Editing a nanobody against CcmA

Our target is the cell shape determination protein CcmA, from unclassified Elusimicrobiota.

Here is the target sequence: MFGSAPRGDSREGMTLIGEEAFFHGTLSVKGSLRVEGTFEGDISDAVEIEVGVKGRILGNVAAETVVVAGEIVGNVVAAHALELLSGAKLVGDVRAPKLRIDEGASFDGSCAMGSGEDKPRRRRGKTDVETERPQAEPIS

And here is the starting nanobody, numbered straight along the chain: QLQLVESGGGLVQAGGSLRLSCTASGSADAMGWFRQGPGKEREFVAVILSSGGRPYYVDSVKGRFTISRDNAKNTLYLQMNSLKSEDTAVYYCAAFQLPPHLTEYWGKGTRVTVSS

Predicted complex (target, then binder):
């Protein structure tokens, strides 16, 4: 595939957590983040997060786009899209307008996507989800 | 408990403009707008991260609607231009928090009616 060419405003920076790196904390990135090693904690404000095949994130993620080849254990809000590549694993809850789960990926958790005209309904590793509306006491 | 209060709805002629506001009682990781037209299911309109960045829009409103935030006021806006009759709906503000569980909060909605 093409090299990690910047997309749109990702020229604000590129951050790399290398294969042998281990970080614990809260990370706010206003650009692209590539995780090849292990990050424990929360990541926010990212434009794009890529988790390499050996990369692991243990914690919560908020970004515009998240692409996972490795593993995330935690909850994800992706304002544009979340993609789980073949071999990827995600354990946790997801909110994204677009969710793509490639064959061979594993997703264990719940997801909700806004309904709209952006895509047909999906099955197999996806659930049809309905966003709970504020009402007098929805039962769950 | 995060509370969301929408305002700015009203009656407007086709081709006109309207700006919706949503004030939140606290912070969230992302906020967005949804709408429910008469006899229709609620549908996604637009979303943006708390940090700002590039919003995402449903195709039917791209180029006409603009979502934005004022983080100092915890307020989300939806500028709606070139309104069409099919934009008639109750517009809901939504907020999404991640820890400890992904939680959704919804406002009561503000009605927008677009007349010919």
């Amino acid at each position: 595939m093409f090299g990690s060419a910047p997309r749109g405003d990702s020229r604000e920076g590129m951050t790399l957590i290398g294969e042998e790196a281990f970080f614990h904390g809260t990370l706010s990135v206003k650009g692209s983040l590539r995780v090849e090693g292990t990050f424990e904690g929360d990541i926010s404000d990212a434009v794009e997060i890529e988790v390499g095949v050996k990369g692991r994130i243990l914690g919560n993620v908020a970004a515009e786009t998240v692409v996972v080849a490795g593993e995330i254990v935690g909850n994800v809000v992706a304002a544009h899209a979340l993609e789980l590549l073949s071999g990827a694993k995600l354990v946790g809850d997801v909110r994204a307008p677009k969710l793509r789960i490639d064959e061979g990926a594993s997703f264990d958790g719940s997801c909700a996507m806004g309904s709209g005209e952006d895509k047909p309904r999906r099955r197999r590793g996806k659930t049809d989800v309905e966003t709970e509306r504020p009402q007098a006491e929805p039962i769950s | 408990q995060l509370q969301l209060v929408e305002s700015g709805g009203g009656l407007v002629q086709a081709g006109g403009s309207l700006r919706l506001s949503c004030t939140a009682s606290g912070s969230a990781d992302a906020m967005g707008w949804f709408r429910q037209g008469p006899g229709k299911e609620r549908e996604f309109v637009a979303v943006i991260l708390s940090s700002g960045g590039r919003p995402y829009y449903v195709d039917s409103v791209k180029g006409r609607f603009t979502i934005s935030r004022d983080n100092a006021k915890n307020t989300l806006y939806l500028q709606m231009n070139s309104l069409k009759s099919e934009d008639t709906a109750v517009y809901y503000c939504a907020a999404f928090q991640l820890p400890p569980h992904l939680t959704e909060y919804w406002g009561k909605g503000t009605r927008v009616t677009v007349s010919s």

Every structure and every effect on binding that follows is a computed prediction, and none has been tested by experiment.

We begin in the binder's CDR3 loop with glutamate 104 to aspartate, and this mutant scores below the starting design, our incumbent. Glu104 forms a salt bridge with the target's Arg95. Aspartate keeps the negative charge but is one carbon shorter, so it may struggle to reach the arginine. That is only an inference, because the mutant cannot be placed on the target with confidence.

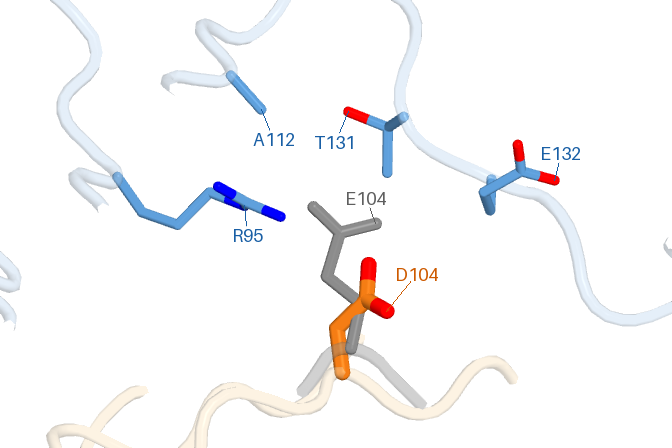
Glutamate 104 to aspartate is overlaid on the incumbent's pose, with the old side chain gray, the new one orange, and target residues, including Arg95 and Ala112, blue. In every panel, a dashed line is a polar contact in that particular model; only those that persist from model to model count as bonds in the text.

At the same position, glutamate 104 to asparagine also scores below the incumbent. Asparagine can form hydrogen bonds, but it is shorter than glutamate and has no charge to pair with the target's Arg95. Again we have no reliable pose, though the two mutants together suggest that length matters here, and perhaps charge too.

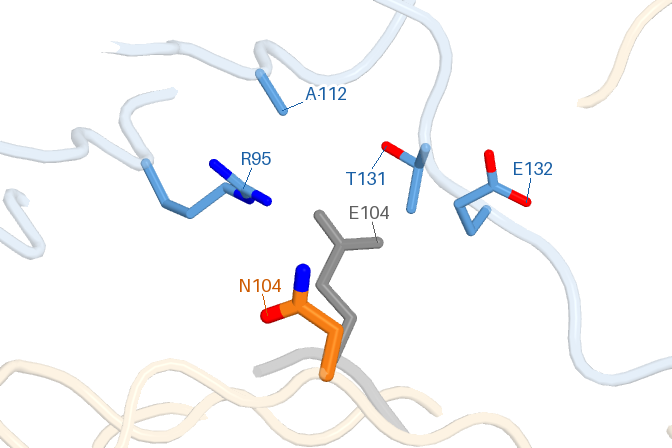
Glutamate 104 to asparagine is laid onto the incumbent's pose near the target's Arg95 and Ala112.

Now move to CDR2 and change leucine 49 to glutamine. The mutant scores below the incumbent. Leu49 rests against the target's Ala63, Glu64 and Ala79, and alanine side chains offer an amide nothing to hydrogen bond with. Where glutamine would sit is uncertain, but a polar group is plausibly a poor match for that patch.

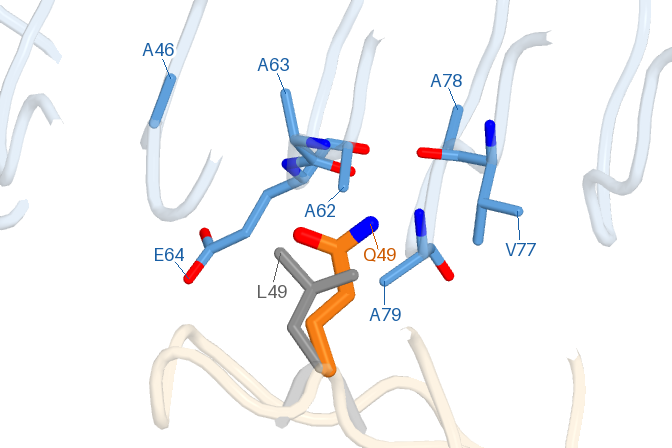
Leucine 49 to glutamine is superimposed on the incumbent's pose beside the target's Ala63, Glu64 and Ala79.

Back in CDR3, leucine 98 to threonine scores below the incumbent. Leu98 lies across two stretches of target strand, Asn60 to Ala62 and Asn75 to Val77. Threonine is shorter and more polar, so it probably cannot cover the same surface, although the modelled complex is too uncertain to show this.

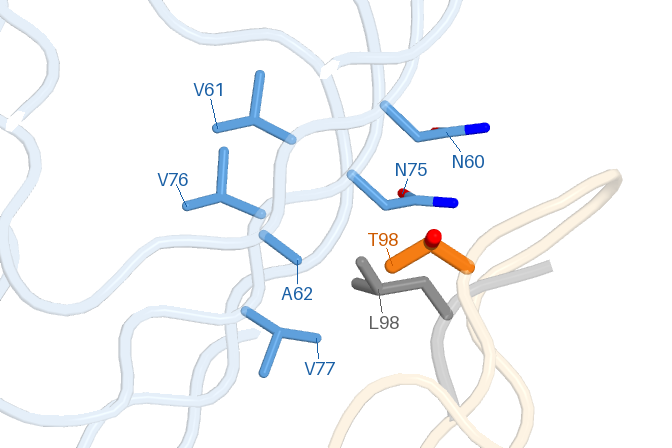
Leucine 98 to threonine is shown with the target's Asn60 to Ala62 and Asn75 to Val77.

What about glycine 53 to lysine, in CDR2? It scores below the incumbent. Gly53 only grazes the target's Glu64, and you might expect a lysine to pair with that acid, but no dependable pose emerges. The contacts do not explain the result. One possibility is that the loop needs the backbone freedom of glycine.

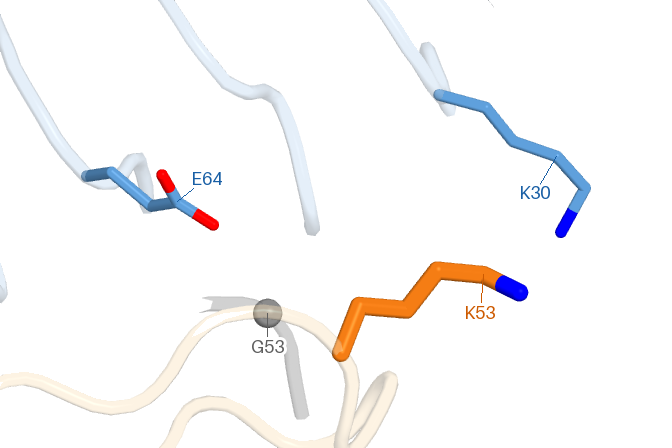
Glycine 53 to lysine appears alongside the target's Lys30 and Glu64.

Changing leucine 49 to phenylalanine gives a mutant that scores below the incumbent. This time the side chain stays hydrophobic, but it becomes a broad, rigid ring. We cannot say where the ring settles, though it may be too bulky for the spot leucine occupies against the target's Ala63, Glu64 and Ala79.

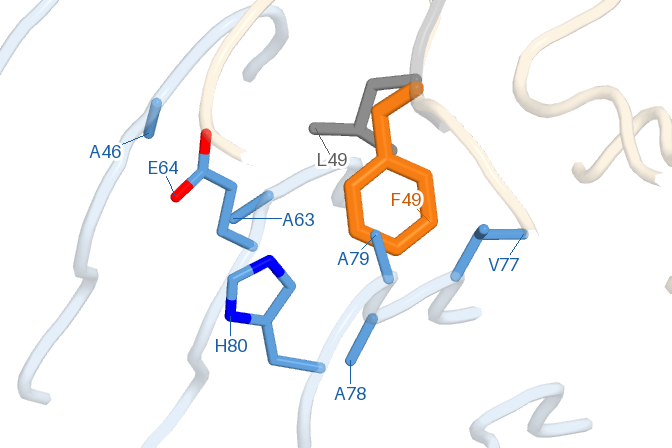
Leucine 49 to phenylalanine is overlaid on the incumbent's pose near the target's Ala63, Glu64 and Ala79.

Leucine 49 to tyrosine likewise scores below the incumbent. Tyrosine adds a hydroxyl to the ring, and once more leucine's defined contacts give way to an uncertain placement. The likely lesson is that the surface around the target's Ala63 and Ala79 suits a compact aliphatic side chain.

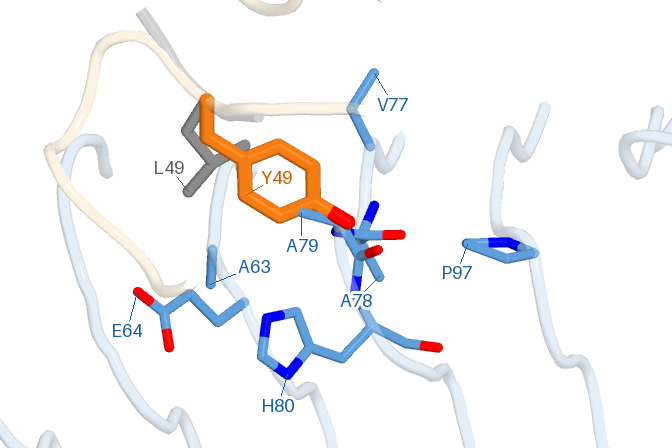
Leucine 49 to tyrosine is laid onto the incumbent's pose among the target's Ala63, Glu64, Ala79 and His80.

In CDR3, we change leucine 102 to phenylalanine, and the result scores below the incumbent. Leu102 nestles against the target's Val77, Asp93, Val94 and Arg95, all in strands. A flat ring may fit there less well than a branched chain, but we have no trustworthy pose in which to check.

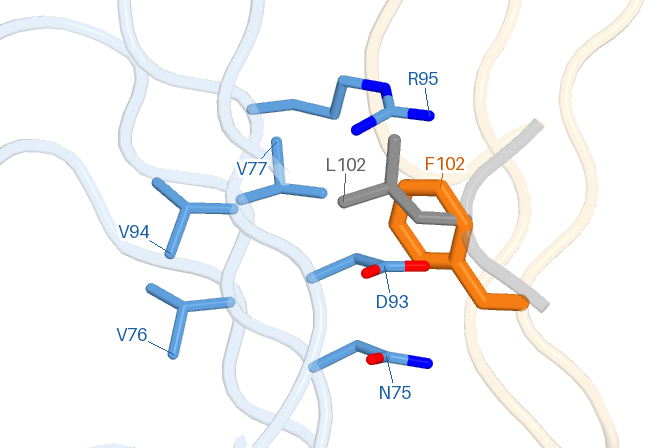
Leucine 102 to phenylalanine is drawn with the target's Val77, Asp93, Val94 and Arg95.

In the same loop, we change proline 99 to glycine, and this mutant scores far above the incumbent. Pro99 makes only glancing contact with the target's Asn60. Gly99 forms backbone hydrogen bonds to the target's Asn60 and Asn75, the pose shifts, and the binder's Pro100 gains its own backbone hydrogen bond to Asn75. Proline restricts the backbone and lacks an amide hydrogen, whereas glycine is flexible and has one to donate, so the edit probably lets the loop settle against these asparagines. Gly99 is carried forward in the new incumbent.

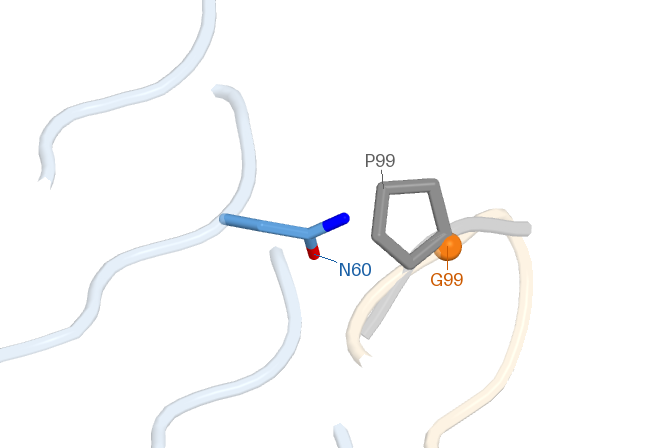
Proline 99 to glycine is shown beside the target's Asn60.

From there, glycine 99 to asparagine scores below the new incumbent. Asn99 hydrogen bonds to the target's Asp42 and Asn60, but the binder moves, and the backbone bonds from its positions 99 and 100 to the target's Asn75 disappear. The new polar contacts apparently do not make up for the backbone fit that glycine allows, so Gly99 stays.

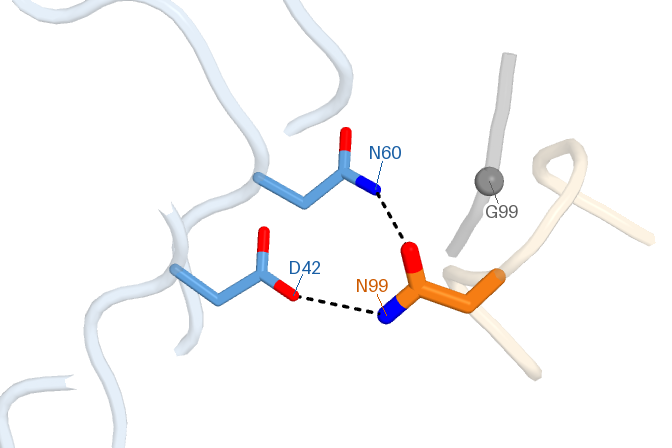
Glycine 99 to asparagine appears with the target's Asp42 and Asn60.

Over in CDR1, aspartate 29 to leucine scores far below the incumbent. Either residue merely brushes the target's Ala62, so leucine adds hydrophobic surface without finding new packing. The pose changes, and the binder's Pro100 loses its backbone hydrogen bond to the target's Asn75. These contacts do not readily explain so large a drop.

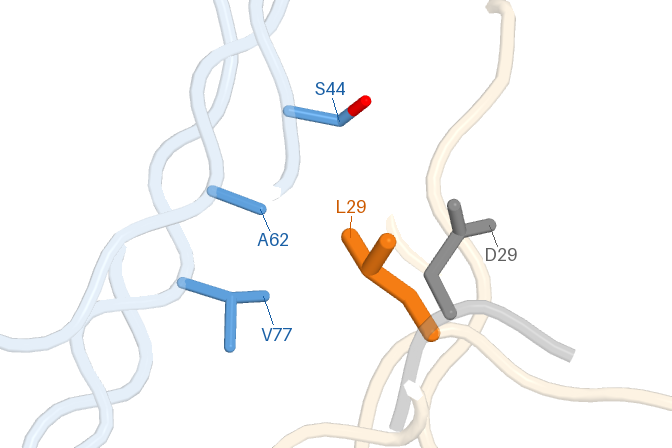
Aspartate 29 to leucine is drawn near the target's Ser44, Ala62 and Val77.

Next comes leucine 102 to tryptophan, which scores far below the incumbent. In the incumbent, Leu102 touches the target's Asn75 as well as Val77, Asp93, Val94 and Arg95, while the mutant has no convincing placement. With phenylalanine and tryptophan both falling short, this site seems to have little room for an aromatic ring.

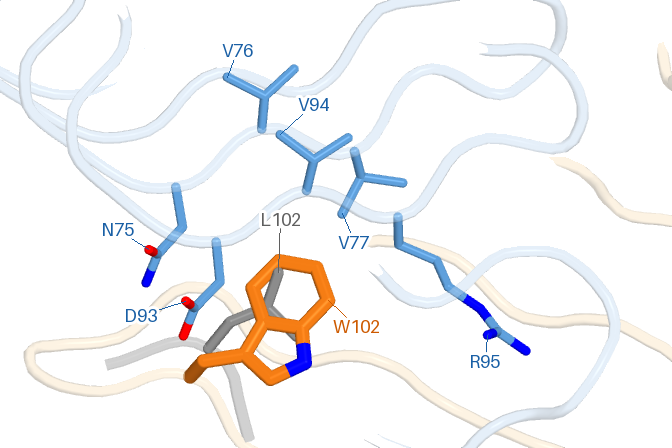
Leucine 102 to tryptophan is shown with the target's Asn75 to Val77 and Asp93 to Arg95.

With leucine 49 to tryptophan, the mutant again scores far below the incumbent. Leucine's packing on the target's Ala63, Glu64 and Ala79 is replaced by a pose too doubtful to interpret. Bulk is a reasonable suspect, as with the other rings at this position, while the glutamine result suggests that modest size alone is not enough.

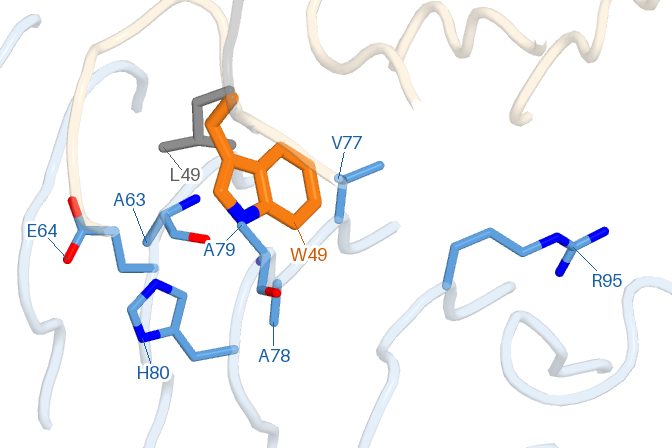
Leucine 49 to tryptophan is superimposed on the incumbent's pose by the target's Ala63, Glu64 and Ala79.

Returning to CDR1, alanine 30 to methionine scores far above the incumbent. Ala30 hardly reaches the target's Val77, whereas Met30 packs against Val77, Ala79 and Arg95. A long, flexible, nonpolar side chain appears to fill space that alanine leaves empty. The binder also repositions, bringing its Val47 onto the target's Pro97 and its Trp106 onto the target's Gly114. The backbone bond from the binder's Pro100 to the target's Asn75 is lost, so a design can evidently improve without it. Met30 joins Gly99 in the new incumbent.

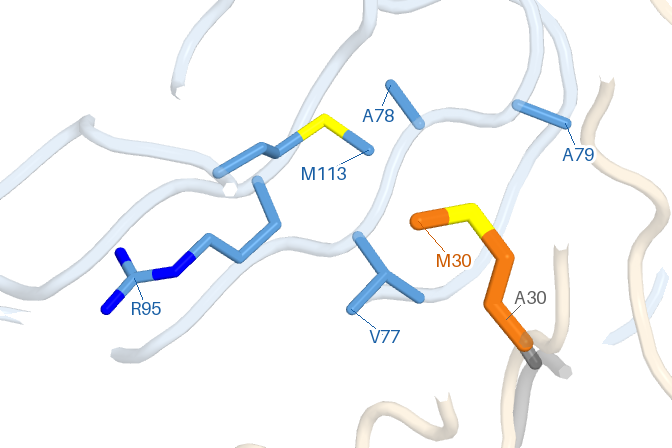
Alanine 30 to methionine appears among the target's Val77, Ala79, Arg95 and Met113.

On this background we revisit leucine 98 to threonine, and it scores below the incumbent. Thr98 keeps contact with the target's Asn60, Asn75 and Val77 but gives up Ala62 and Val76. As the pose shifts, the binder's Phe34 and Phe96 come away from the target's Met113, and the binder's Val47 leaves the target's Pro97. This supports our earlier inference that threonine covers too little of the strands, and we keep Leu98.

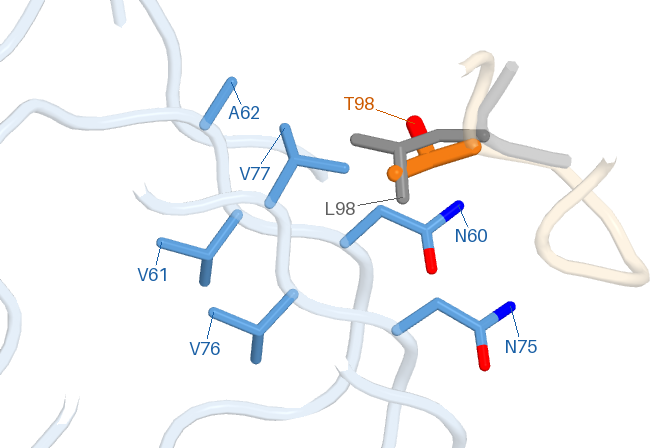
Leucine 98 to threonine is drawn with the target's Asn60, Ala62, Asn75, Val76 and Val77.

Further along CDR3, glutamate 104 to serine scores below the incumbent. Glu104 both packs against the target's Arg95 and forms a salt bridge with it, while the short, neutral serine scarcely meets it. In the altered pose, the binder's Phe44 gains contact with the target's Gly114, and its Pro100 regains the backbone bond to the target's Asn75. However, the binder's Phe34 and Phe96 lose the target's Met113, and its Val47 loses the target's Pro97. As with aspartate and asparagine, the result suggests that this position needs charge and reach together, and Glu104 stays.

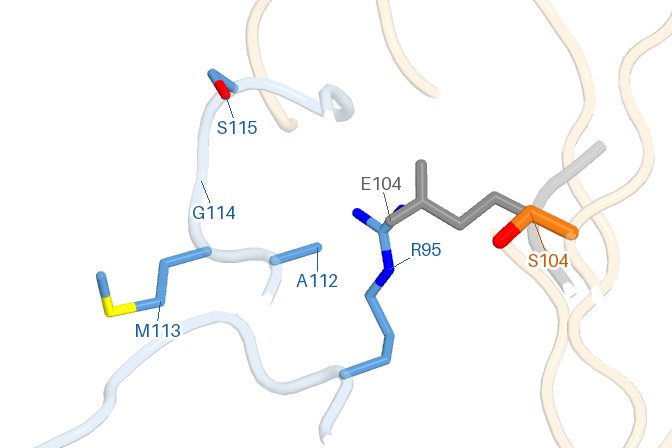
Glutamate 104 to serine is shown near the target's Arg95, Met113 and Gly114.

The best design overall therefore carries two edits, proline 99 to glycine and alanine 30 to methionine. It scores far above the starting nanobody, and its interface is predicted with confidence.

Here is its sequence: QLQLVESGGGLVQAGGSLRLSCTASGSADMMGWFRQGPGKEREFVAVILSSGGRPYYVDSVKGRFTISRDNAKNTLYLQMNSLKSEDTAVYYCAAFQLGPHLTEYWGKGTRVTVSS

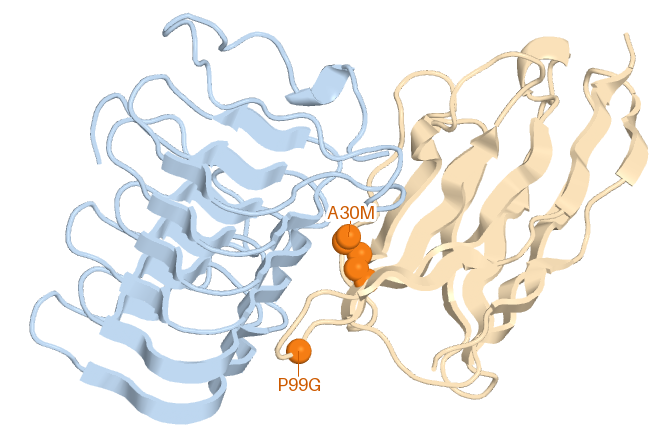
The whole final complex shows the target in pale blue and the binder in pale orange, with orange spheres marking the edited positions, Met30 and Gly99.

So what does CcmA want from a binder? The predictions favor aliphatic side chains of suitable size laid over its strands. That means a long, flexible methionine at binder position 30, reaching the target's Val77, Ala79 and Arg95. It also means leucine at binder positions 49, 98 and 102, covering the target surfaces around Ala63, Val76 and Val94 respectively. For the polar contacts, they favor glycine at 99, whose backbone bonds to the target's Asn60 and Asn75, and glutamate at 104, paired with the target's Arg95.

Other modelled contacts surround these, though no edit tests them directly. The binder's Arg54 forms a salt bridge with the target's Glu64 while sitting near the like charge of the target's Arg7, and the binder's Ser51 hydrogen bonds to the target's Asp45. The binder's aromatic Phe34, Phe44, Tyr56, Phe96 and Trp106 pack around the target's Pro97, Met113 and Gly114.

As for what to avoid in the binder, the predictions disfavor aromatic rings at 49 and 102, glutamine at 49, threonine at 98, proline or asparagine at 99, and shorter side chains at 104, even an acidic one. They also favor keeping Asp29 over leucine and Gly53 over lysine, although both residues hardly touch the target.